Client: The target is a bacterial PemK/MazF family toxin from a type II toxin-antitoxin system: MKRGEIWTVAGGGDVTGKPRPAVILQHDAFDGTDSVTICAFTSDATDLPLFRIAVEPSPTNGLTSVSRLMVDKITTVSRRRLGQCIGQLSRADLHRLSQCAIVFLGLASS

The starting minibinder is: DEDDEADLFETEEEVTLFFDQVKEEAEYALKSGKKLSKKAKSLIKQFFKNLKEYEKTPKGSPQKKKVGKKVIAIAFKLLRELMLLWLQ

This is the structural model for those sequences.
């Protein structure tokens, strides 16, 4: 599993929830932790610039419809919740996500 | 520090892609009809001024790296202000 890969994630406490795609955010050097830090996609079409990063479906990323990364909902899940790798986020989209996340998490200077 | 934020980028192409993204976000905010804070307006002005200097500076020069670090720092501050704008 590598940073920028898109994996299916089993629904946590939602017994009716379908698996959702999510991007792996942690550095590849930390592959092997029991928990994995991810940014999930939403199918909700609500446009909130910079907090929702729209990603067009492609053969490379494995998405079936326009999906939006939720910058304000970065979370850590048990590795057991990861299902299958369905693709990889483009380098450009991973950079867009990373820069917004850095700002949101207070990791940028001043 | 500006040096620390520049370390987030491996190549000049990544830096340029970031600047293009921030430029697009700033232009979108200006057209949105939302009232921009004084700080956001100032950062937009600073961003475009320094971006023009960056674009004029010769590729690969030590000066381009220096100007680039300054634009990167401004760009992250601007992104924060734009994210705050959308929460209003």
């Amino acid at each position: 599993m590598k940073r920028g890969e898109i994996w299916t994630v089993a629904g946590g406490g939602d017994v009716t929830g379908k698996p959702r795609p999510a991007v792996i955010l942690q550095h590849d050097a930390f592959d092997g932790t029991d928990s994995v830090t991810i940014c999930a996609f939403t199918s909700d079409a609500t446009d909130l610039p910079l907090f929702r990063i729209a990603v067009e479906p492609s053969p490379t990323n494995g998405l079936t419809s326009v999906s939006r990364l939720m910058v304000d909902k970065i979370t850590t899940v048990s590795r057991r919740r990861l299902g299958q790798c369905i693709g990889q986020l483009s380098r450009a989209d991973l950079h867009r996500l990373s820069q917004c996340a850095i700002v949101f998490l207070g990791l940028a200077s001043s | 520090d500006e040096d620390d934020e520049a370390d987030l980028f491996e190549t000049e192409e990544e830096v340029t892609l970031f600047f293009d993204q921030v430029k697009e976000e700033a232009e979108y905010a200006l057209k949105s009809g939302k009232k921009l804070s004084k700080k956001a307006k100032s950062l937009i002005k600073q961003f475009f001024k320094n971006l023009k200097e960056y674009e004029k500076t010769p590729k690969g020069s030590p000066q381009k790296k220096k100007v680039g670090k300054k634009v990167i720092a401004i760009a992250f501050k601007l992104l924060r202000e734009l994210m705050l704008l959308w929460l209003q």

Consultant: All structures, and all judgments of whether an edit strengthens, weakens or preserves binding, are computed rather than measured.

Client: Binder Gln21 rests against target Arg96, and binder Met83 against target Leu50, Phe51, Val103 and Phe104. Is predicted binding worse or better with Q21A/M83G?

Consultant: Far worse, so the start remains the reference, our best design so far. No reliable complex emerges. Both edits shorten contacting side chains, and glycine may also loosen helix 4, but their effects cannot be separated.

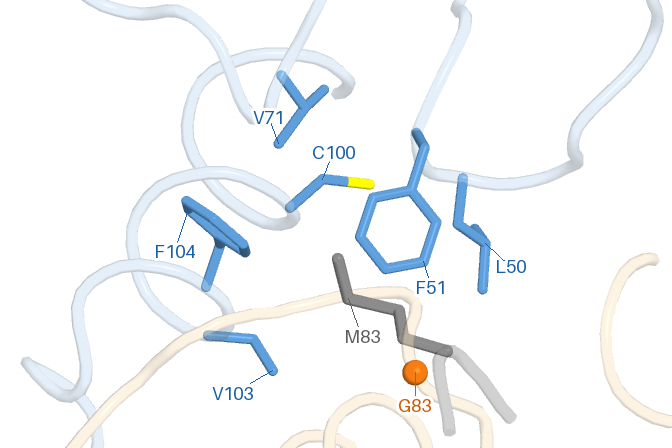
M83G, laid onto the reference pose, is shown with the old side chain gray, the new residue orange, and target residues including Leu50, Phe51 and Val103 blue. Only one of the repeated predictions is pictured each time, with dashes for its possible hydrogen bonds; a bond that most other predictions lack is treated as absent in the text.

Client: Binder Leu8 touches target Ile102, and binder Glu25 touches target Leu50. Is modelled binding stronger or weaker for L8W/E25Y?

Consultant: Neither; about equal, and the reference stays. Both new rings keep those partners, and Trp8 also reaches target Leu107. Further contacts appear elsewhere, without evident benefit.

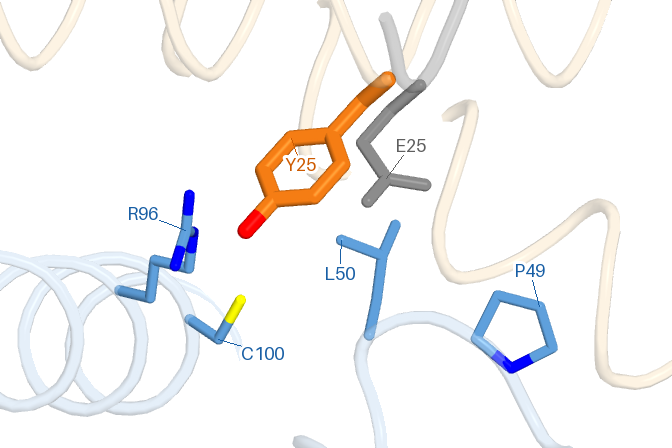
E25Y is shown with target Pro49, Leu50, Arg96 and Cys100.

Client: Binder Leu17 lies against target Ala92, while binder Leu82 grazes target Leu50. Is L17I/L82F tolerated without loss of predicted affinity?

Consultant: No, much is lost, and the binder has no dependable placement. Isoleucine's branching near the backbone or phenylalanine's bulk might disturb the helices, but no contacts settle it.

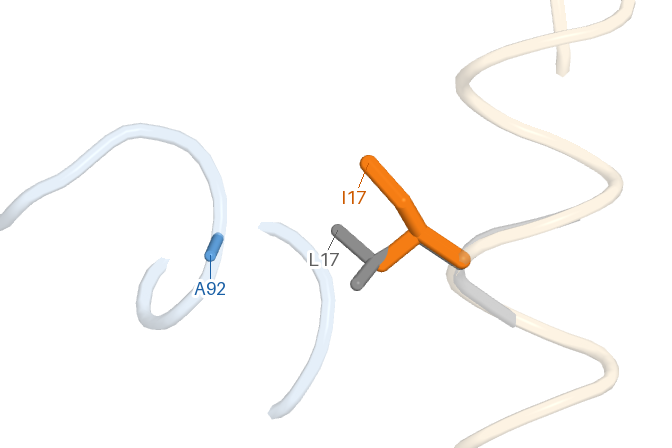
L17I is laid onto the reference pose beside target Ala92.

Client: Binder Phe9, in a loop, brushes target Gln99, and binder Trp86 covers target Pro49. Does F9W/W86L lose or gain predicted affinity against the reference?

Consultant: It loses heavily, with no convincing bound arrangement. Aromatic rings stack well on proline, so removing Trp86 is a plausible cause, though the loop edit may contribute.

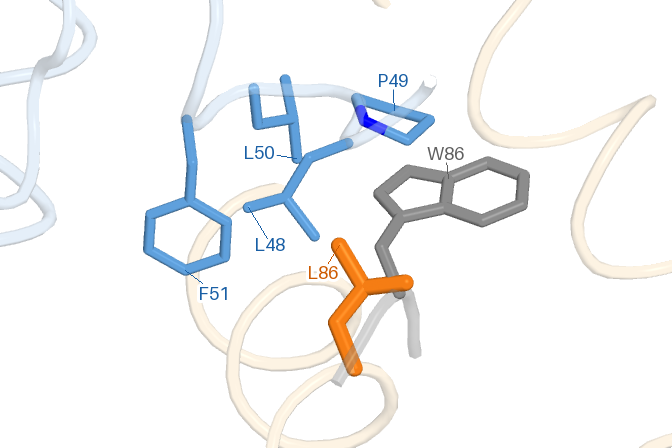
W86L is shown with target Leu48, Pro49, Leu50 and Phe51.

Client: Back to binder Gln21, on helix 2 against target Arg96. Is computed binding worse or better with Q21F?

Consultant: Better, and this variant becomes the reference. Phe21 keeps target Arg96 and adds Leu50 and Cys100, although binder Tyr28 leaves target Pro49. The ring probably suits this largely nonpolar patch better than a polar amide does.

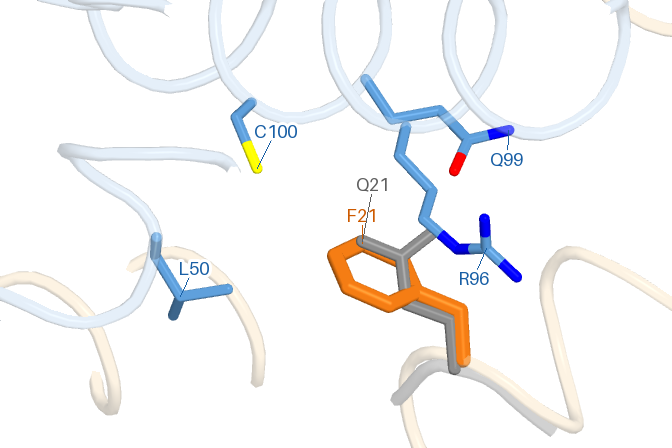
Q21F is shown with target Leu50, Arg96, Gln99 and Cys100.

Client: The backbone of binder Asp1 hydrogen-bonds to target Ser109, while binder Asp7 has no lasting target contact. Is D1S/D7A expected to bind more strongly or more weakly?

Consultant: More strongly, so both edits join the reference. Neither new residue holds the target steadily, and binder Arg80 loses its hydrogen bond to the backbone of target Ser110. The contacts do not explain this gain.

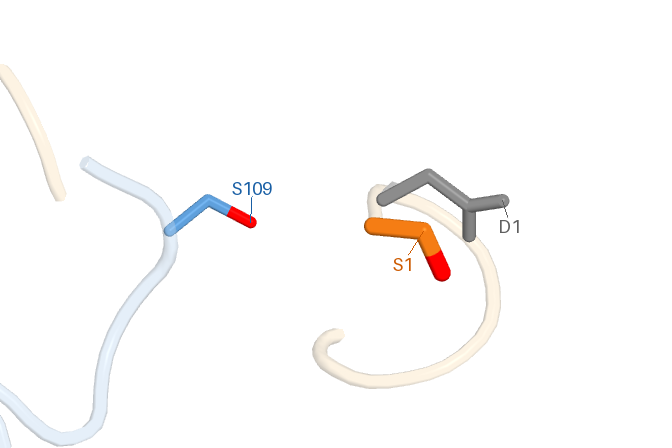
D1S is shown with target Ser109.

Client: Binder Glu25 leans on target Leu50 from helix 2. Does predicted affinity survive E25G?

Consultant: No, it falls sharply. Gly25 makes no persistent contact, and new interactions, including those of binder Tyr28 with target Asp47 and Pro49, do not compensate. Since the tyrosine variant holds up, this position probably needs side-chain packing or helix support more than charge.

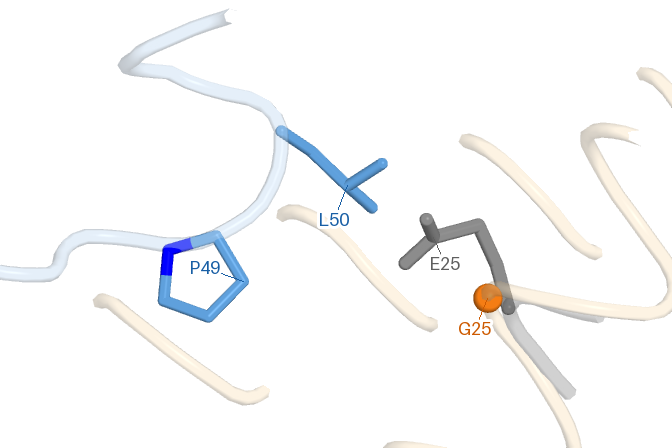
E25G is shown with target Pro49 and Leu50.

Client: On helix 4, binder Leu79 meets target Leu50, Gln99 and Val103, while binder Leu82 skims that same Leu50. Does L79I/L82I lose or gain modelled affinity?

Consultant: It loses affinity. Ile79 keeps only target Val103, while Ile82 settles against target Leu50. Leucine's shape may fit position 79 better, though this pair does not isolate that.

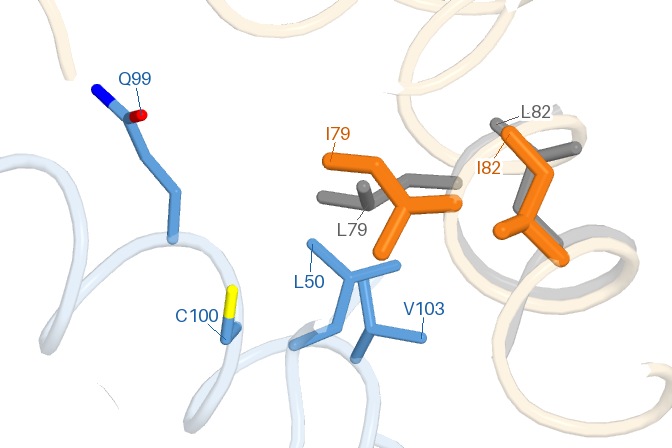
L79I/L82I is shown with target Leu50, Gln99, Cys100 and Val103.

Client: Binder Phe21 sits among target Leu50, Arg96 and Cys100. Is predicted binding worse or better with F21Y?

Consultant: Neither; essentially unchanged, so Phe21 stays. Tyrosine keeps the same partners, and binder Tyr28 picks up target Asp47 and Pro49. The ring seems to be what matters, with the hydroxyl adding little.

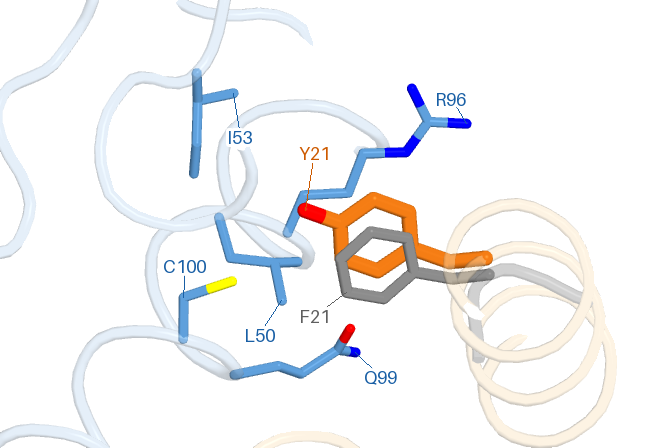
F21Y is shown with target Leu50, Ile53, Arg96, Gln99 and Cys100.

Client: Binder Glu5 hydrogen-bonds to the backbone of target Ser109, and binder Met83 contacts target Leu50, Phe51 and Val103. Is computed binding stronger or weaker for E5M/M83N?

Consultant: Much weaker, with no trustworthy complex. A short, polar asparagine would poorly match the hydrophobic surroundings of position 83, although losing Glu5 could also matter.

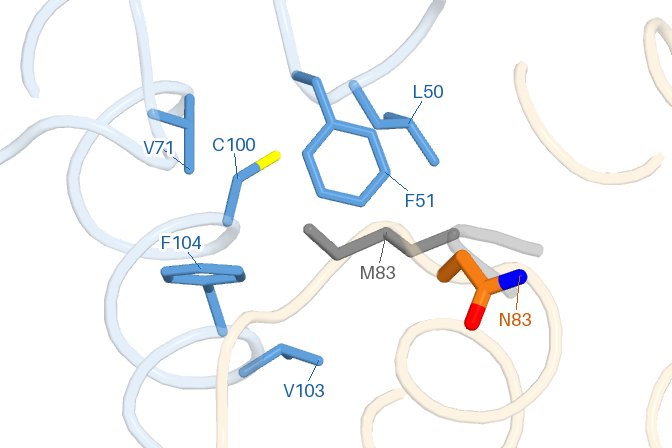
M83N is laid onto the reference pose near target Leu50, Phe51, Val103 and Phe104.

Client: Binder Leu79 nestles against target Leu50, Gln99 and Val103. Is L79H tolerated without loss of predicted affinity?

Consultant: No, the loss is large, and the binder's placement becomes uncertain. Histidine's flat, polar ring probably fits badly between the target's aliphatic side chains.

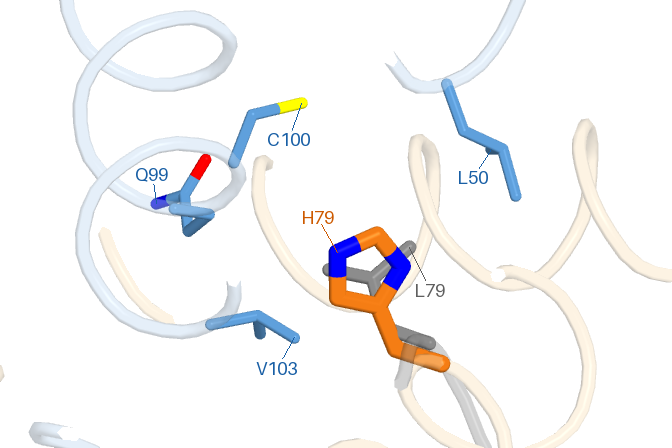
L79H is shown with target Leu50, Gln99, Cys100 and Val103.

Client: Starting from that same leucine and its partners, does L79R lose or gain computed affinity?

Consultant: It loses a great deal. Arg79 reaches target Leu50, Cys100 and Val103, but brings positive charge close to target Arg96. Binder Phe21 also loses target Leu50 and Cys100. Repulsion and disrupted packing are the likely costs.

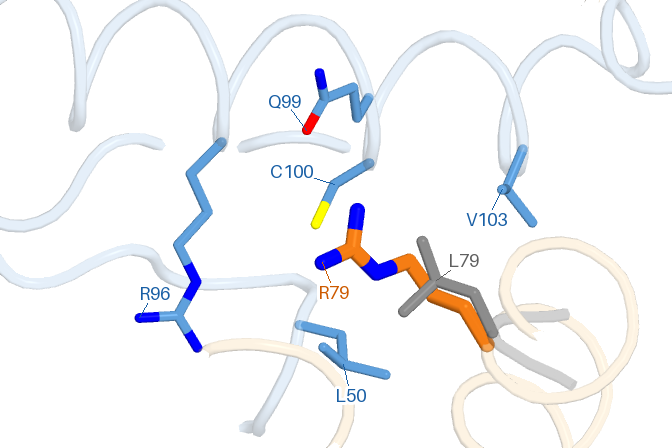
L79R is shown with target Leu50, Arg96, Cys100 and Val103.

Client: Binder Glu2 has no regular target partner, and binder Glu14 rests on target His95. Is modelled binding worse or better with E2Q/E14Y?

Consultant: Far worse, and no credible complex forms. Position 14 is the likelier cause because it lies at the interface, where a bulky ring may not fit, but the edits are not separated.

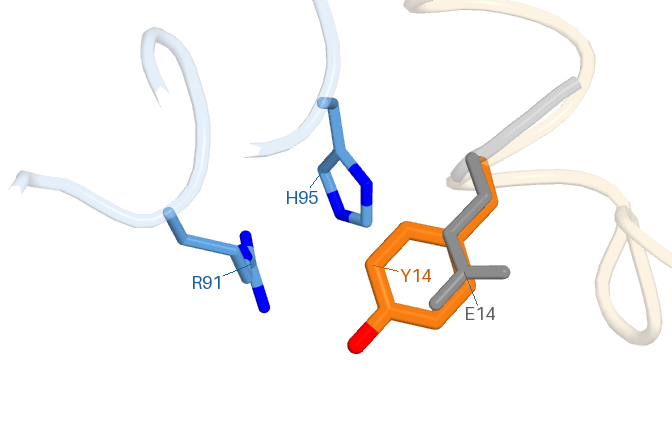
E14Y is laid onto the reference pose beside target Arg91 and His95.

Client: Binder Ser1, at the tip of the chain, has no stable target contact. Is predicted binding stronger or weaker for S1H?

Consultant: Neither; about equal, so Ser1 stays. His1 only brushes target Ser109, probably too lightly to matter.

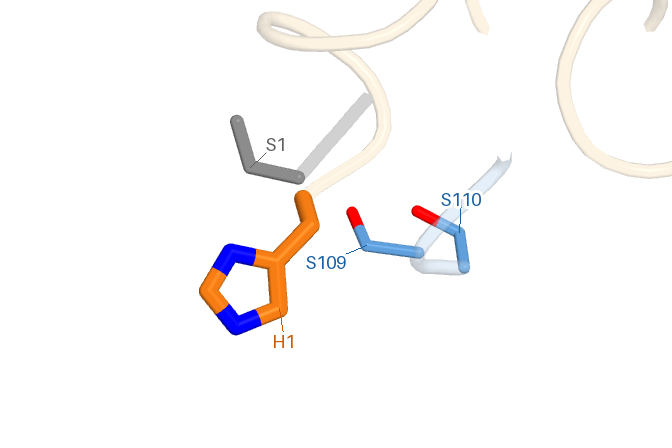
S1H is shown with target Ser109 and Ser110.

Client: Binder Leu79 touches target Leu50, Gln99 and Val103, and binder Trp86 touches target Pro49. Is L79R/W86L expected to preserve affinity?

Consultant: No, a steep drop is predicted, with no reliable bound structure. L79R is already very damaging alone, so this says little about Trp86.

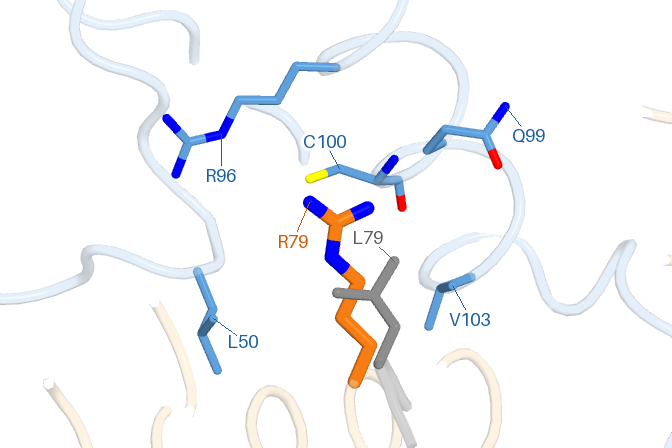
L79R is shown among target Leu50, Arg96, Gln99, Cys100 and Val103.

Client: Binder Glu5 hydrogen-bonds to target Ser109, and binder Met83 lies against target Leu50, Phe51 and Val103. Does E5L/M83W lose or gain predicted affinity?

Consultant: It loses badly, leaving no well-defined complex. Tryptophan is hydrophobic but may be too large and rigid for methionine's space. This variant alone cannot assign the blame.

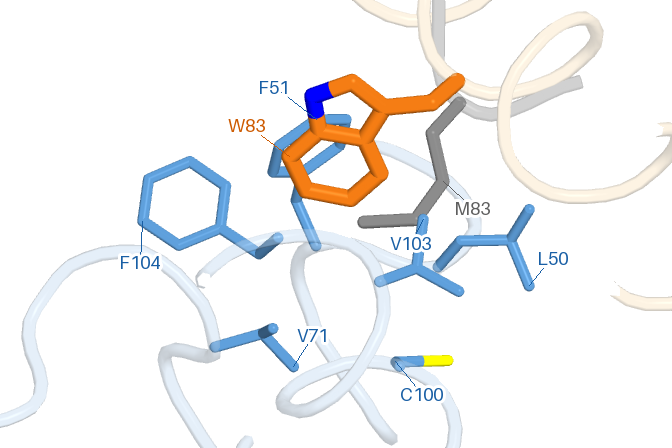
M83W is shown with target Leu50, Phe51, Val103 and Phe104, laid onto the reference pose.

Client: Binder Glu5 has that same hydrogen bond, and binder Leu17 has no steady target partner in this reference. Is computed binding worse or better with E5L/L17E?

Consultant: Better, and both edits enter the reference. Leu5 lies against target Ala108, and Glu17 forms a salt bridge with target Arg91. Nonpolar packing, charge pairing or both could account for the gain. It also points to M83W as the likelier problem in the previous variant.

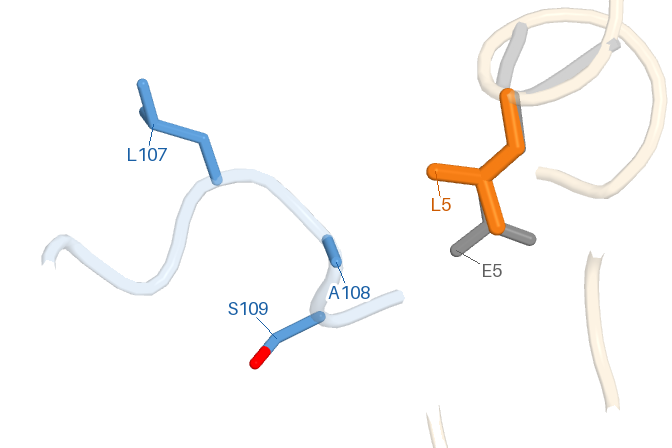
E5L is shown with target Leu107, Ala108 and Ser109.

Client: Binder Phe18 presses on target Gln99, and binder Leu82 just reaches target Leu50. Is modelled binding stronger or weaker for F18W/L82V?

Consultant: Much weaker. Trp18 keeps target Gln99 and Val82 contacts target Leu50, but binder Leu79 loses target Gln99. These modest shifts hardly explain the drop; crowding by tryptophan or valine's low helix propensity might contribute.

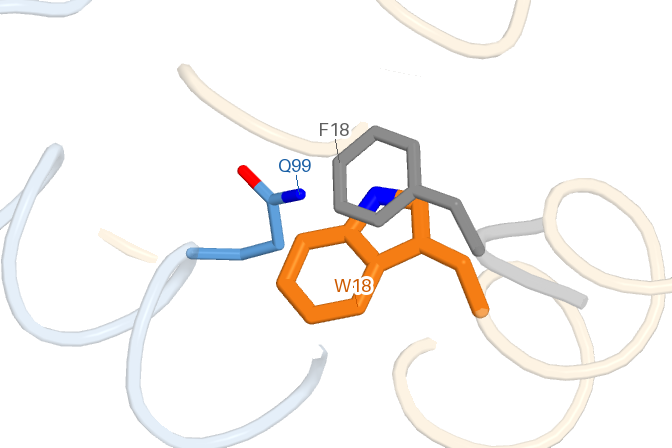
F18W is shown with target Gln99.

Client: Which design ranks best overall?

Consultant: The one carrying D1S/E5L/D7A/L17E/Q21F, which is predicted to bind far better than the start and has a confidently modelled interface: SEDDLAALFETEEEVTEFFDFVKEEAEYALKSGKKLSKKAKSLIKQFFKNLKEYEKTPKGSPQKKKVGKKVIAIAFKLLRELMLLWLQ

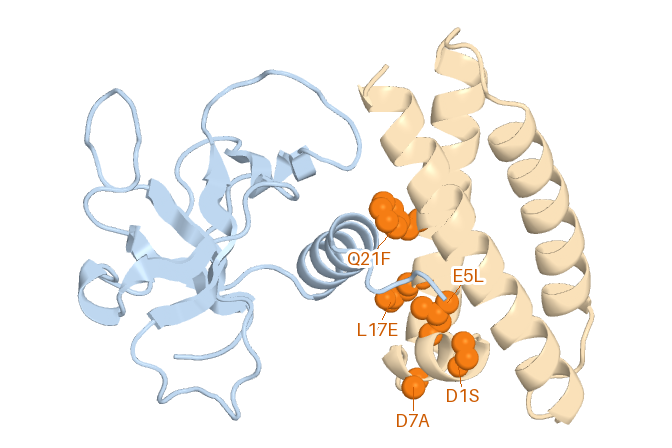
The whole final complex is shown with the target pale blue, the binder pale orange, and side chains that differ from the start as orange spheres.

Client: What does this target want from a binder?

Consultant: The predictions favor a hydrophobic face, built from binder helices 2 and 4, covering target Leu50, Phe51, Cys100 and Val103. Single edits give the clearest guidance. Binder position 21 does well with phenylalanine or tyrosine, position 79 favors leucine over histidine or arginine, and position 25 appears to need a side chain that reaches target Leu50.

Paired edits suggest, less firmly, keeping the binder's flexible Met83 in the hydrophobic patch, Trp86 on target Pro49, Phe18 on target Gln99 and Glu14 on target His95, along with binder Leu82. At the edges, the best design puts Leu5 against target Ala108 and the acidic Glu17 opposite target Arg91, and has small neutral residues at binder positions 1 and 7. Binder Phe76, Arg80 and Leu87 also make contact, but their preferences are untested.

The predictions argue against glycine at binder position 25, and against polar or positive side chains at position 79, near target Arg96. More tentatively, they disfavor tiny, polar or very bulky residues at binder position 83, and swapping the interface leucines for isoleucine or valine.